# Fitting a minibinder to a PilZ domain

The surface covered by the binder is mostly loop, with exposed leucine and aromatic side chains, an acidic stretch and the C-terminal tail. It belongs to a PilZ domain-containing protein from Thiotrichaceae. All structures and binding effects here were computed, not measured.

Target: MENEYPPRPPRKELLFYLNILDEKTHEPLGHLVNLSNEGMMIIITDKLSAFQKGQVKNVSLQLPDFDEFTKKFINLQVEIRWMKPDINPTLYRIGCYFVEINSDDLPIIKQVQDVLGF

Starting 67-residue binder: QEIIEKIYEGLPDENRELFLEYMEENEDELEELFERYYREGLSEKQIEREIVRRFRKFVEEYLKQLQ

The two are predicted to dock like this:
Amino acid sequence: MENEYPPRPPRKELLFYLNILDEKTHEPLGHLVNLSNEGMMIIITDKLSAFQKGQVKNVSLQLPDFDEFTKKFINLQVEIRWMKPDINPTLYRIGCYFVEINSDDLPIIKQVQDVLGF
Amino acid sequence: QEIIEKIYEGLPDENRELFLEYMEENEDELEELFERYYREGLSEKQIEREIVRRFRKFVEEYLKQLQ
Repeated sequence: MENEYPPRPPRKELLFYLNILDEKTHEPLGHLVNLSNEGMMIIITDKLSAFQKGQVKNVSLQLPDFDEFTKKFINLQVEIRWMKPDINPTLYRIGCYFVEINSDDLPIIKQVQDVLGF
Repeated sequence: QEIIEKIYEGLPDENRELFLEYMEENEDELEELFERYYREGLSEKQIEREIVRRFRKFVEEYLKQLQ
């Protein structure tokens, strides 16, 4: 049986940016810019020292306030894979992979992509 | 309206210009949507959600035309 695996879905750019918060303190960390089932990219304006390649972080993603989203937040554990300046030099892009997603939250990740992704 | 302004203010800068273009090209459809809002008692969330659905489709069509 050759090539039975579907290709990885590309990350979808989001129509709206969504807030990413520290799971414990709920302090704003940055904004979700694009998303797939396997990872995300966030954009930050400051606090770059709070991010380190290889670090595992617990974050909360604030969900859109639409009727199909019954939760306000989902909690995600992510690993920081890379950090790069944005074209706008005041911003930094942080690339992350999901380390662990609760099974109840994976459908919500897909739903965010369906509602806001393009 | 306040709903339109809320959507616009929540968009990243690069999407705001596209949203203005969407609004200009779809004034009649948006007016009909807001008339339906009052007539059928739709919530503000429902109207916002429908505008987001339509705008997302507009962005997809715009990007297709760039290719």

Each candidate was built on the incumbent, the best design so far. Residues belong to the binder unless assigned to the target.

## 1. E14Q and V52N

With E14Q and V52N, predicted binding went sharply down, and no reliable pose emerged. E14, in helix 2, had grazed target Y17, while V52, in helix 3, had rested against target F16 and F66. A polar amide may suit those rings poorly, though the changes were not separated.

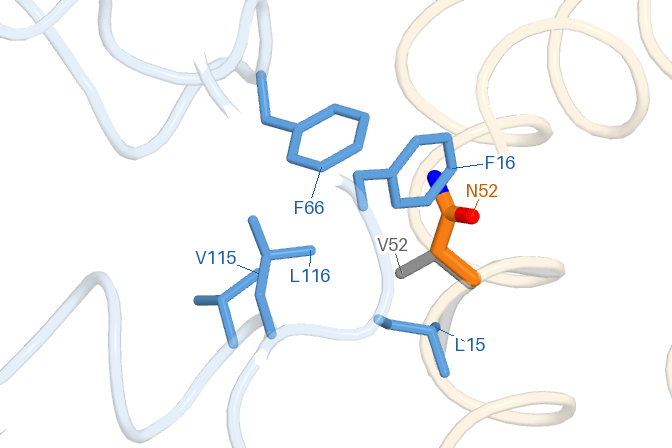
V52N on the incumbent's pose near target F16 and F66, with the old side chain gray, the new one orange and target residues blue. Here and below, any dashes link polar atoms that lie close in one sampled model; the text goes by what most predictions agree on, which may be fewer bonds.

## 2. E48F and E60W

For the E48F and E60W variant, predicted affinity fell steeply, and its placement was uncertain. In helix 3, E48 had leaned on target F66 and E60 had brushed target G117 and F118. Either large ring might have crowded the interface.

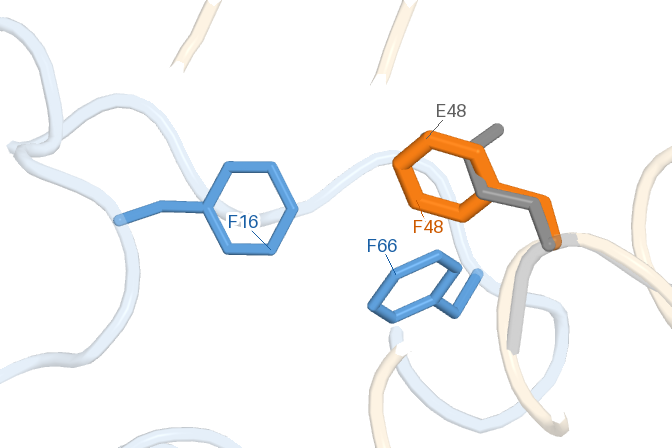
E48F on the incumbent's pose, with target F16 and F66.

## 3. R49V and V59N

The computed consequence of R49V and V59N was greatly weakened binding, without a dependable pose. Valine could not reproduce R49's salt bridge to target E68, and asparagine put polarity where V59 had met target L15 and F118. Either could have mattered.

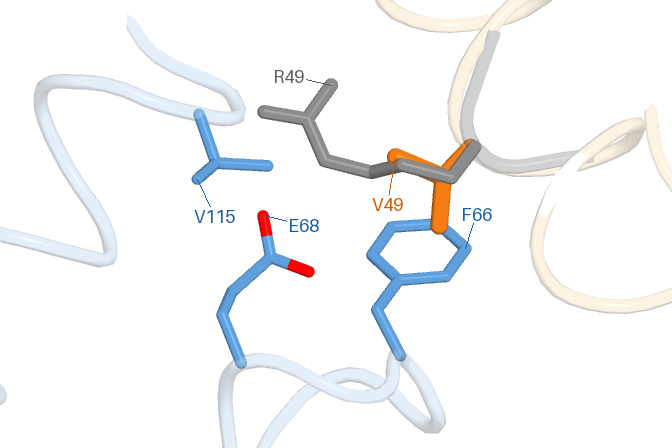
R49V on the incumbent's pose, with target F66, E68 and V115.

## 4. N15L

The short version for N15L was that much worse binding was expected. N15, in helix 2, had hydrogen-bonded to the backbone of target L15, which a leucine side chain cannot do. No settled pose emerged, suggesting that this incumbent depended on the bond.

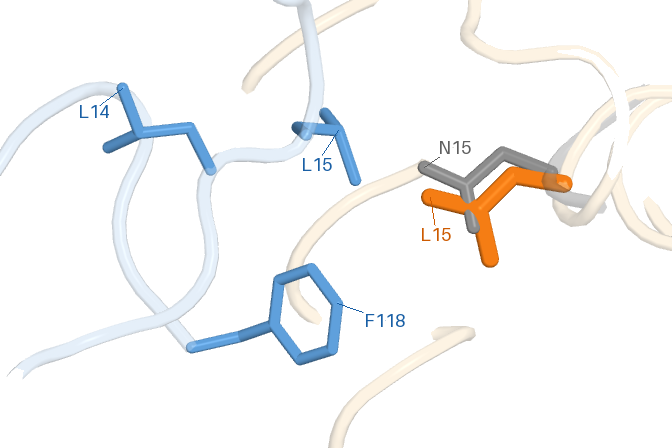
N15L on the incumbent's pose, with target L14, L15 and F118.

## 5. E14W

The model indicated severely impaired binding for E14W, with no trustworthy placement. E14 had only skimmed target Y17, so its contacts did not explain the loss.

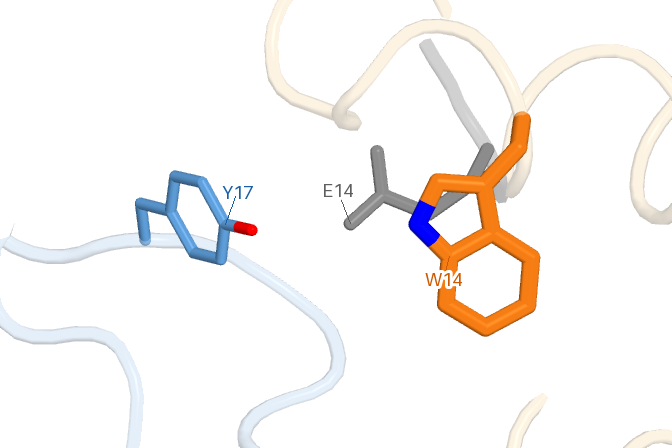
E14W on the incumbent's pose, with target Y17.

## 6. N15Y and E60L

The binder was changed by N15Y and E60L, and a large predicted impairment followed. It docked differently: Y15 lay against target F16 and I87 instead of bonding to the backbone, and L60 met target V33, N34 and F118. These new contacts apparently did not compensate for the original arrangement.

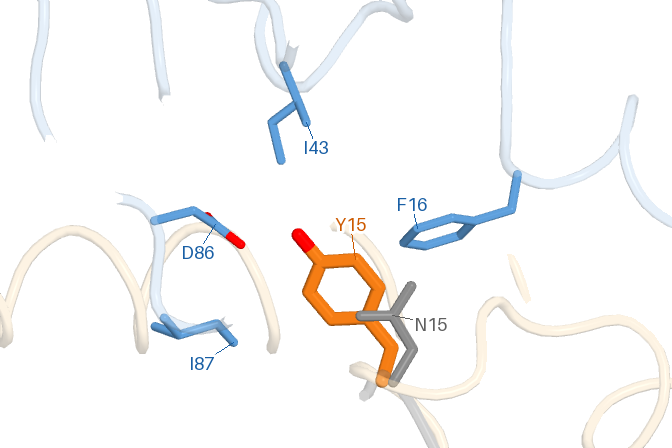
N15Y with the old binder laid onto the new pose, near target F16 and I87.

## 7. R56N

R56N took predicted binding far below the incumbent's and left the pose unresolved. From helix 3, R56 had lain against target L15 and L116 and hydrogen-bonded to the target's G117 backbone. Asparagine was probably too short to do both jobs.

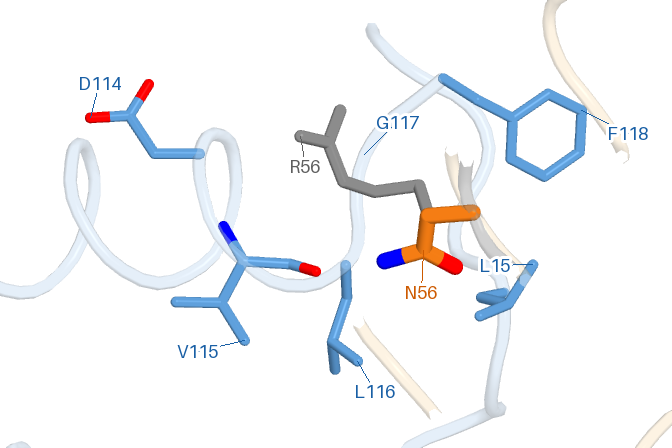
R56N on the incumbent's pose, with target L15, L116 and G117.

## 8. E14L and E60D

For E14L with E60D, computed affinity dropped heavily, with no convincing pose. Both glutamates had been peripheral, near target Y17 and the tail respectively, so contacts offered little explanation. Every candidate replacing E14 had fared badly, perhaps reflecting a role within the binder.

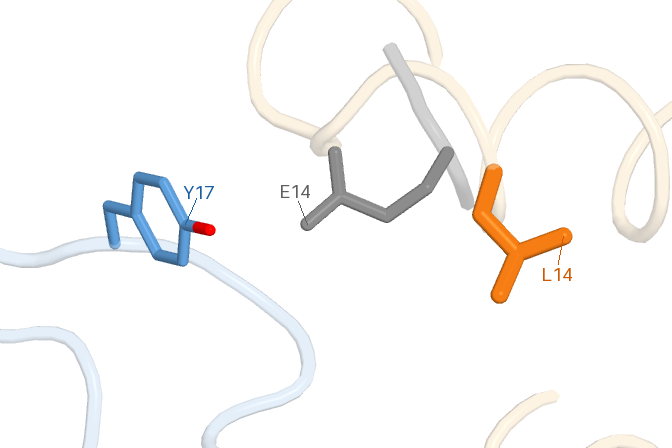
E14L on the incumbent's pose, with target Y17.

## 9. L11M and E60K

The predicted consequence of L11M and E60K was strengthened binding, and both were carried forward. In the loop after helix 1, L11 had pressed on target F16; M11 only brushed target L15 and F16. K60, like E60, made little contact with target F118.

The gains lay elsewhere: G10 paired backbone to backbone with target Y17, and N15 added a hydrogen bond to the target's L14 backbone. The loop may have settled more favorably, but neither change could be credited alone.

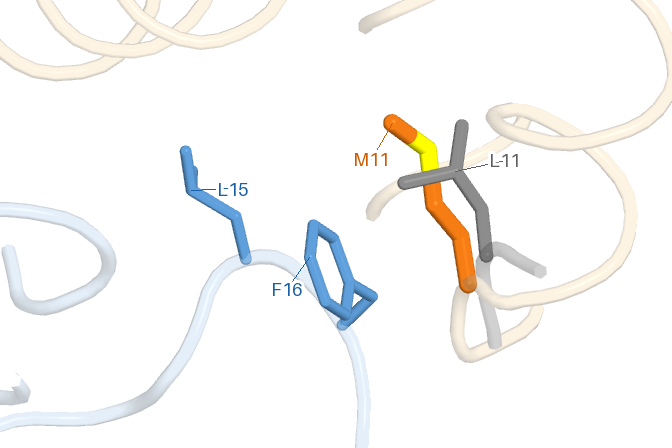
L11M beside target L15 and F16.

## 10. M11Q and R56Q

M11Q with R56Q meant, in short, much poorer expected binding and no credible pose. M11's contacts had been light, but R56 had covered target L15 and bonded to the backbone of target D114 and G117. As with asparagine, lost reach and charge were plausible causes, although M11Q may have contributed.

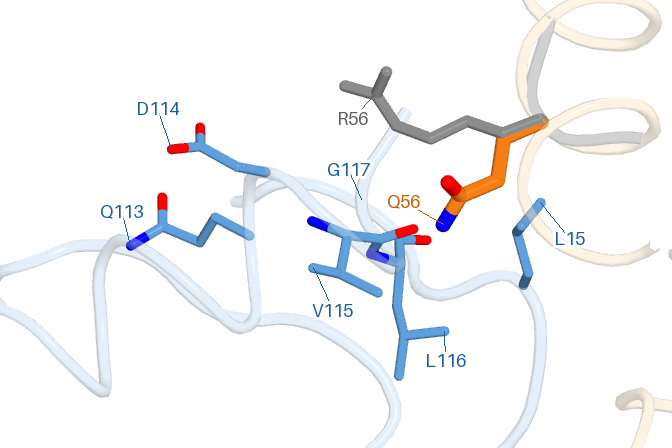
R56Q on the incumbent's pose, with target L15, D114 and G117.

## 11. P12R

For P12R, the model gave improved binding, and this became the incumbent. P12, in the loop, had simply rested on target Y17. R12 lay along target L15, F16, Y17 and V33, formed a salt bridge with target E13, and hydrogen-bonded to the backbone of target L14 and V33.

Its own backbone also paired with target L15, plausibly because arginine has the amide hydrogen that proline lacks. Nearby, I7 reached target F16, D13 made a backbone hydrogen bond to target Y17, and N15 met target F118.

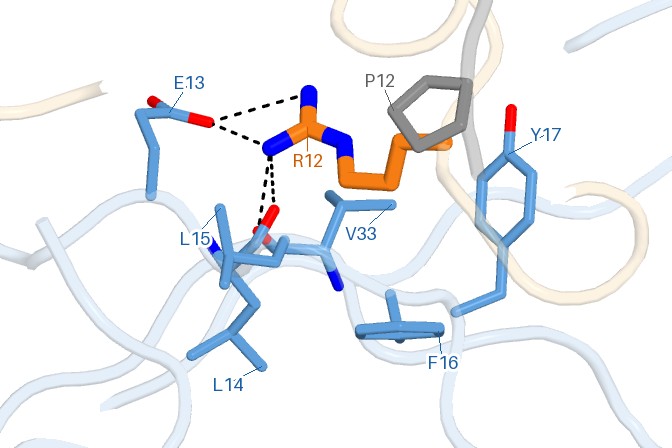
P12R among target E13, L14, L15, F16, Y17 and V33.

## 12. F55Y

F55Y was introduced, and predicted binding suffered greatly. This helix 3 ring still touched target L15, but R12 lost its bonds to target E13, L14 and L15 and sat near the like-charged target R93. The added hydroxyl apparently disturbed the loop's fit.

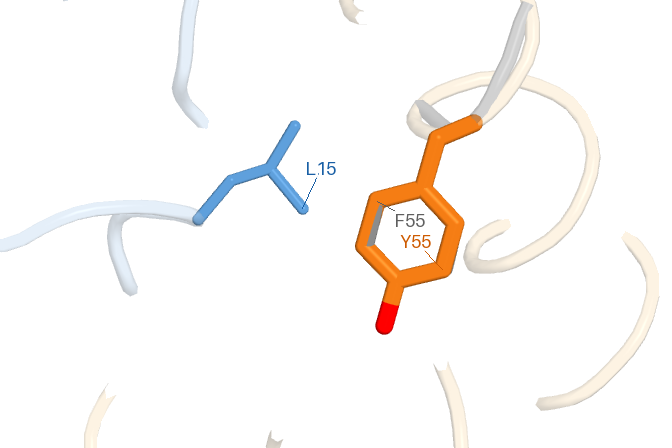
F55Y beside target L15.

## 13. E48D and V59T

With E48D and V59T, computed binding went down. D48 kept contact with target F66, while T59 kept target F118 and added target L15. The contacts did not explain the decline, though a hydroxyl between hydrophobic side chains may have been costly.

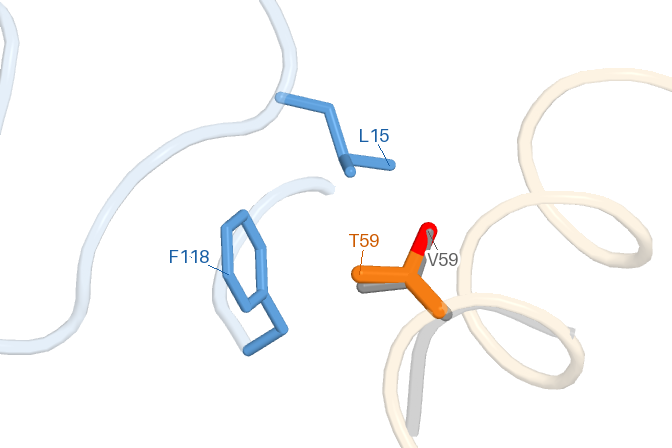
V59T with target L15 and F118.

## 14. K45R and R49M

Predicted affinity for the K45R and R49M variant fell markedly. In helix 3, R45 kept the salt bridge to target D65 and added one to target D67. M49 still touched target F66, E68 and V115 but surrendered its salt bridge to target E68, which R53 took up. N15 also lost its bond to target L14. The new charge pairs did not secure a better result.

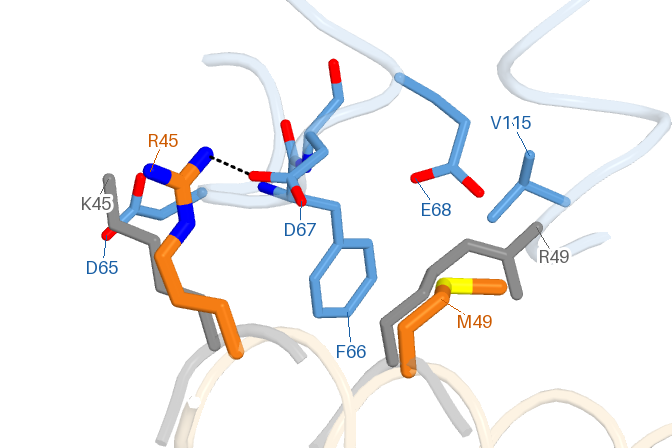
R49M and K45R with target D65, F66, D67, E68 and V115.

## 15. R12K and F55Y

R12K and F55Y together greatly weakened modelled binding. K12 retained only R12's contact with target Y17 and lay near target R93, while Y55 stayed on target L15. D13 and N15 lost their hydrogen bonds to the target. Lysine lacks arginine's branched array of donors, but F55Y had been damaging alone, so lysine's share was unclear.

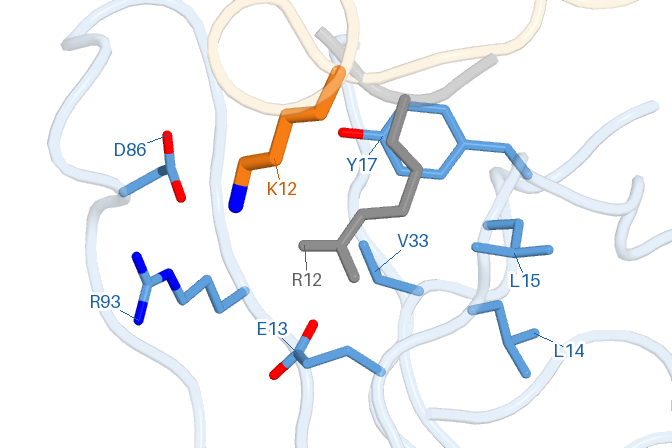
R12K with target E13, Y17, V33 and R93.

## 16. G10Q and N15L

For G10Q with N15L, the short answer was better expected binding, and both were kept. Q10, at the end of helix 1, preserved the backbone pairing with target Y17 and added side-chain contact with target F16. Leucine at 15 traded asparagine's hydrogen bonds for packing against target L15 and F118. M11, D13 and K60 settled against target L15, Y17 and F118, respectively.

N15L had been harmful in the starting design. With R12 now holding the target's backbone, asparagine may have become dispensable, although G10Q could have supplied the gain.

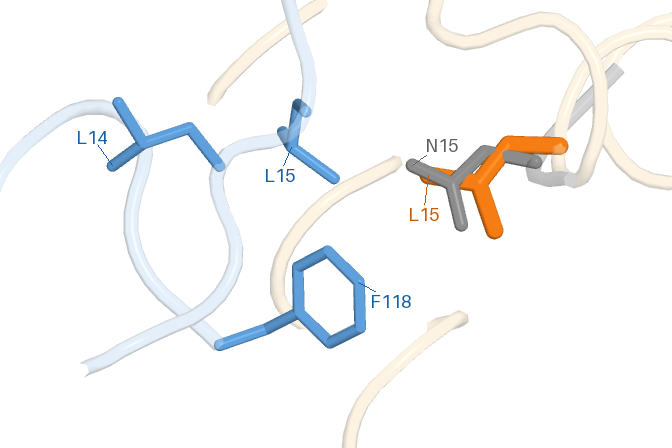
N15L with target L14, L15 and F118.

## 17. R12L and R49G

The model returned badly impaired binding for R12L with R49G, and no firm pose. The changes removed the charges that had paired with target E13 and E68, along with R12's side-chain hydrogen bonds. Glycine may also have loosened helix 3.

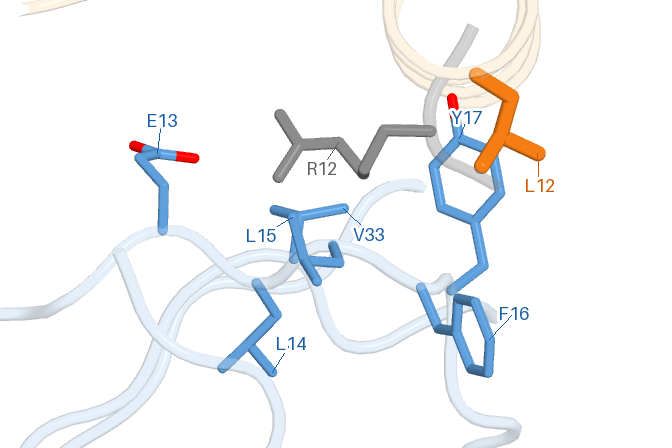
R12L on the incumbent's pose, with target E13, L15, Y17 and V33.

## 18. M11L and Y37F

M11L and Y37F had essentially no net effect on predicted binding, so the incumbent stayed. L11 kept methionine's contact with target L15 and added target F16. Neither ring at 37, in helix 2, made lasting contact with the target.

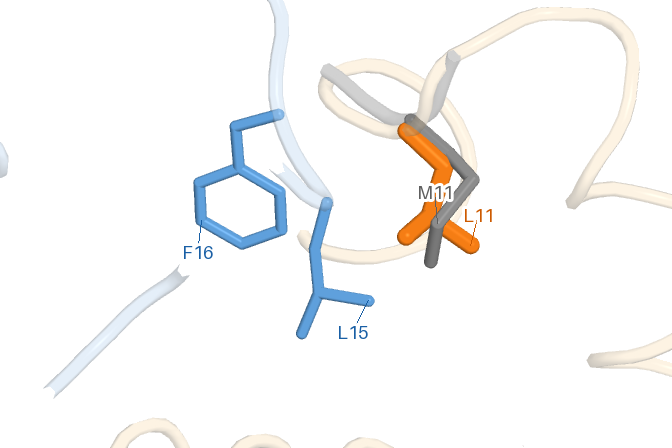
M11L beside target L15 and F16.

## What this target wants

The best design was candidate 16, carrying G10Q, L11M, P12R, N15L and E60K. Its interface was confidently modelled, and its predicted binding far exceeded that of the start.

Final sequence: QEIIEKIYEQMRDELRELFLEYMEENEDELEELFERYYREGLSEKQIEREIVRRFRKFVKEYLKQLQ

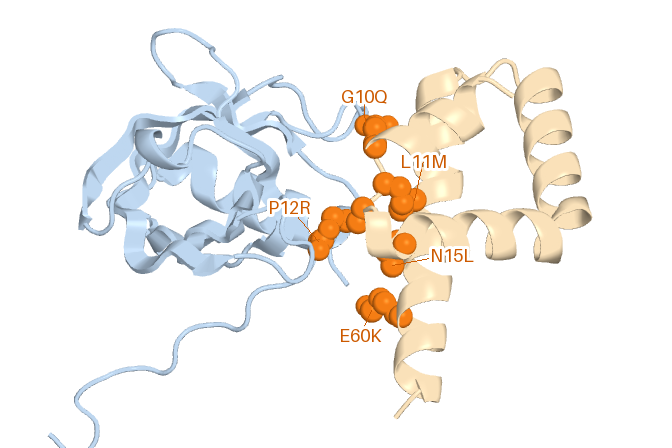
The final complex, with the target pale blue, the binder pale orange and side chains that differ from the start as orange spheres.

The predictions favored a binder whose residues 10 to 13 hydrogen-bonded along the target loop from L14 to Y17, with arginine at 12 reaching target E13 and V33. Position 11 accepted methionine or leucine. Leucine at 15 was favored only alongside Q10 and the earlier changes.

Along helix 3, the favored designs kept K45 and R49 opposite target D65 and E68, E48 against target F66, and the long R56 bonded to the tail's backbone. Hydrophobic V52, F55, V59 and L63 covered target L15, F16, F66 and F118, with K60 also against the last.

The predictions argued most directly against shortening R56, adding a hydroxyl at 55 or placing tryptophan at 14. Polar residues at 52 or 59, large rings at 48 or 60, and loss of arginine at 12 or 49 also looked unfavorable, though these were tested only in combination.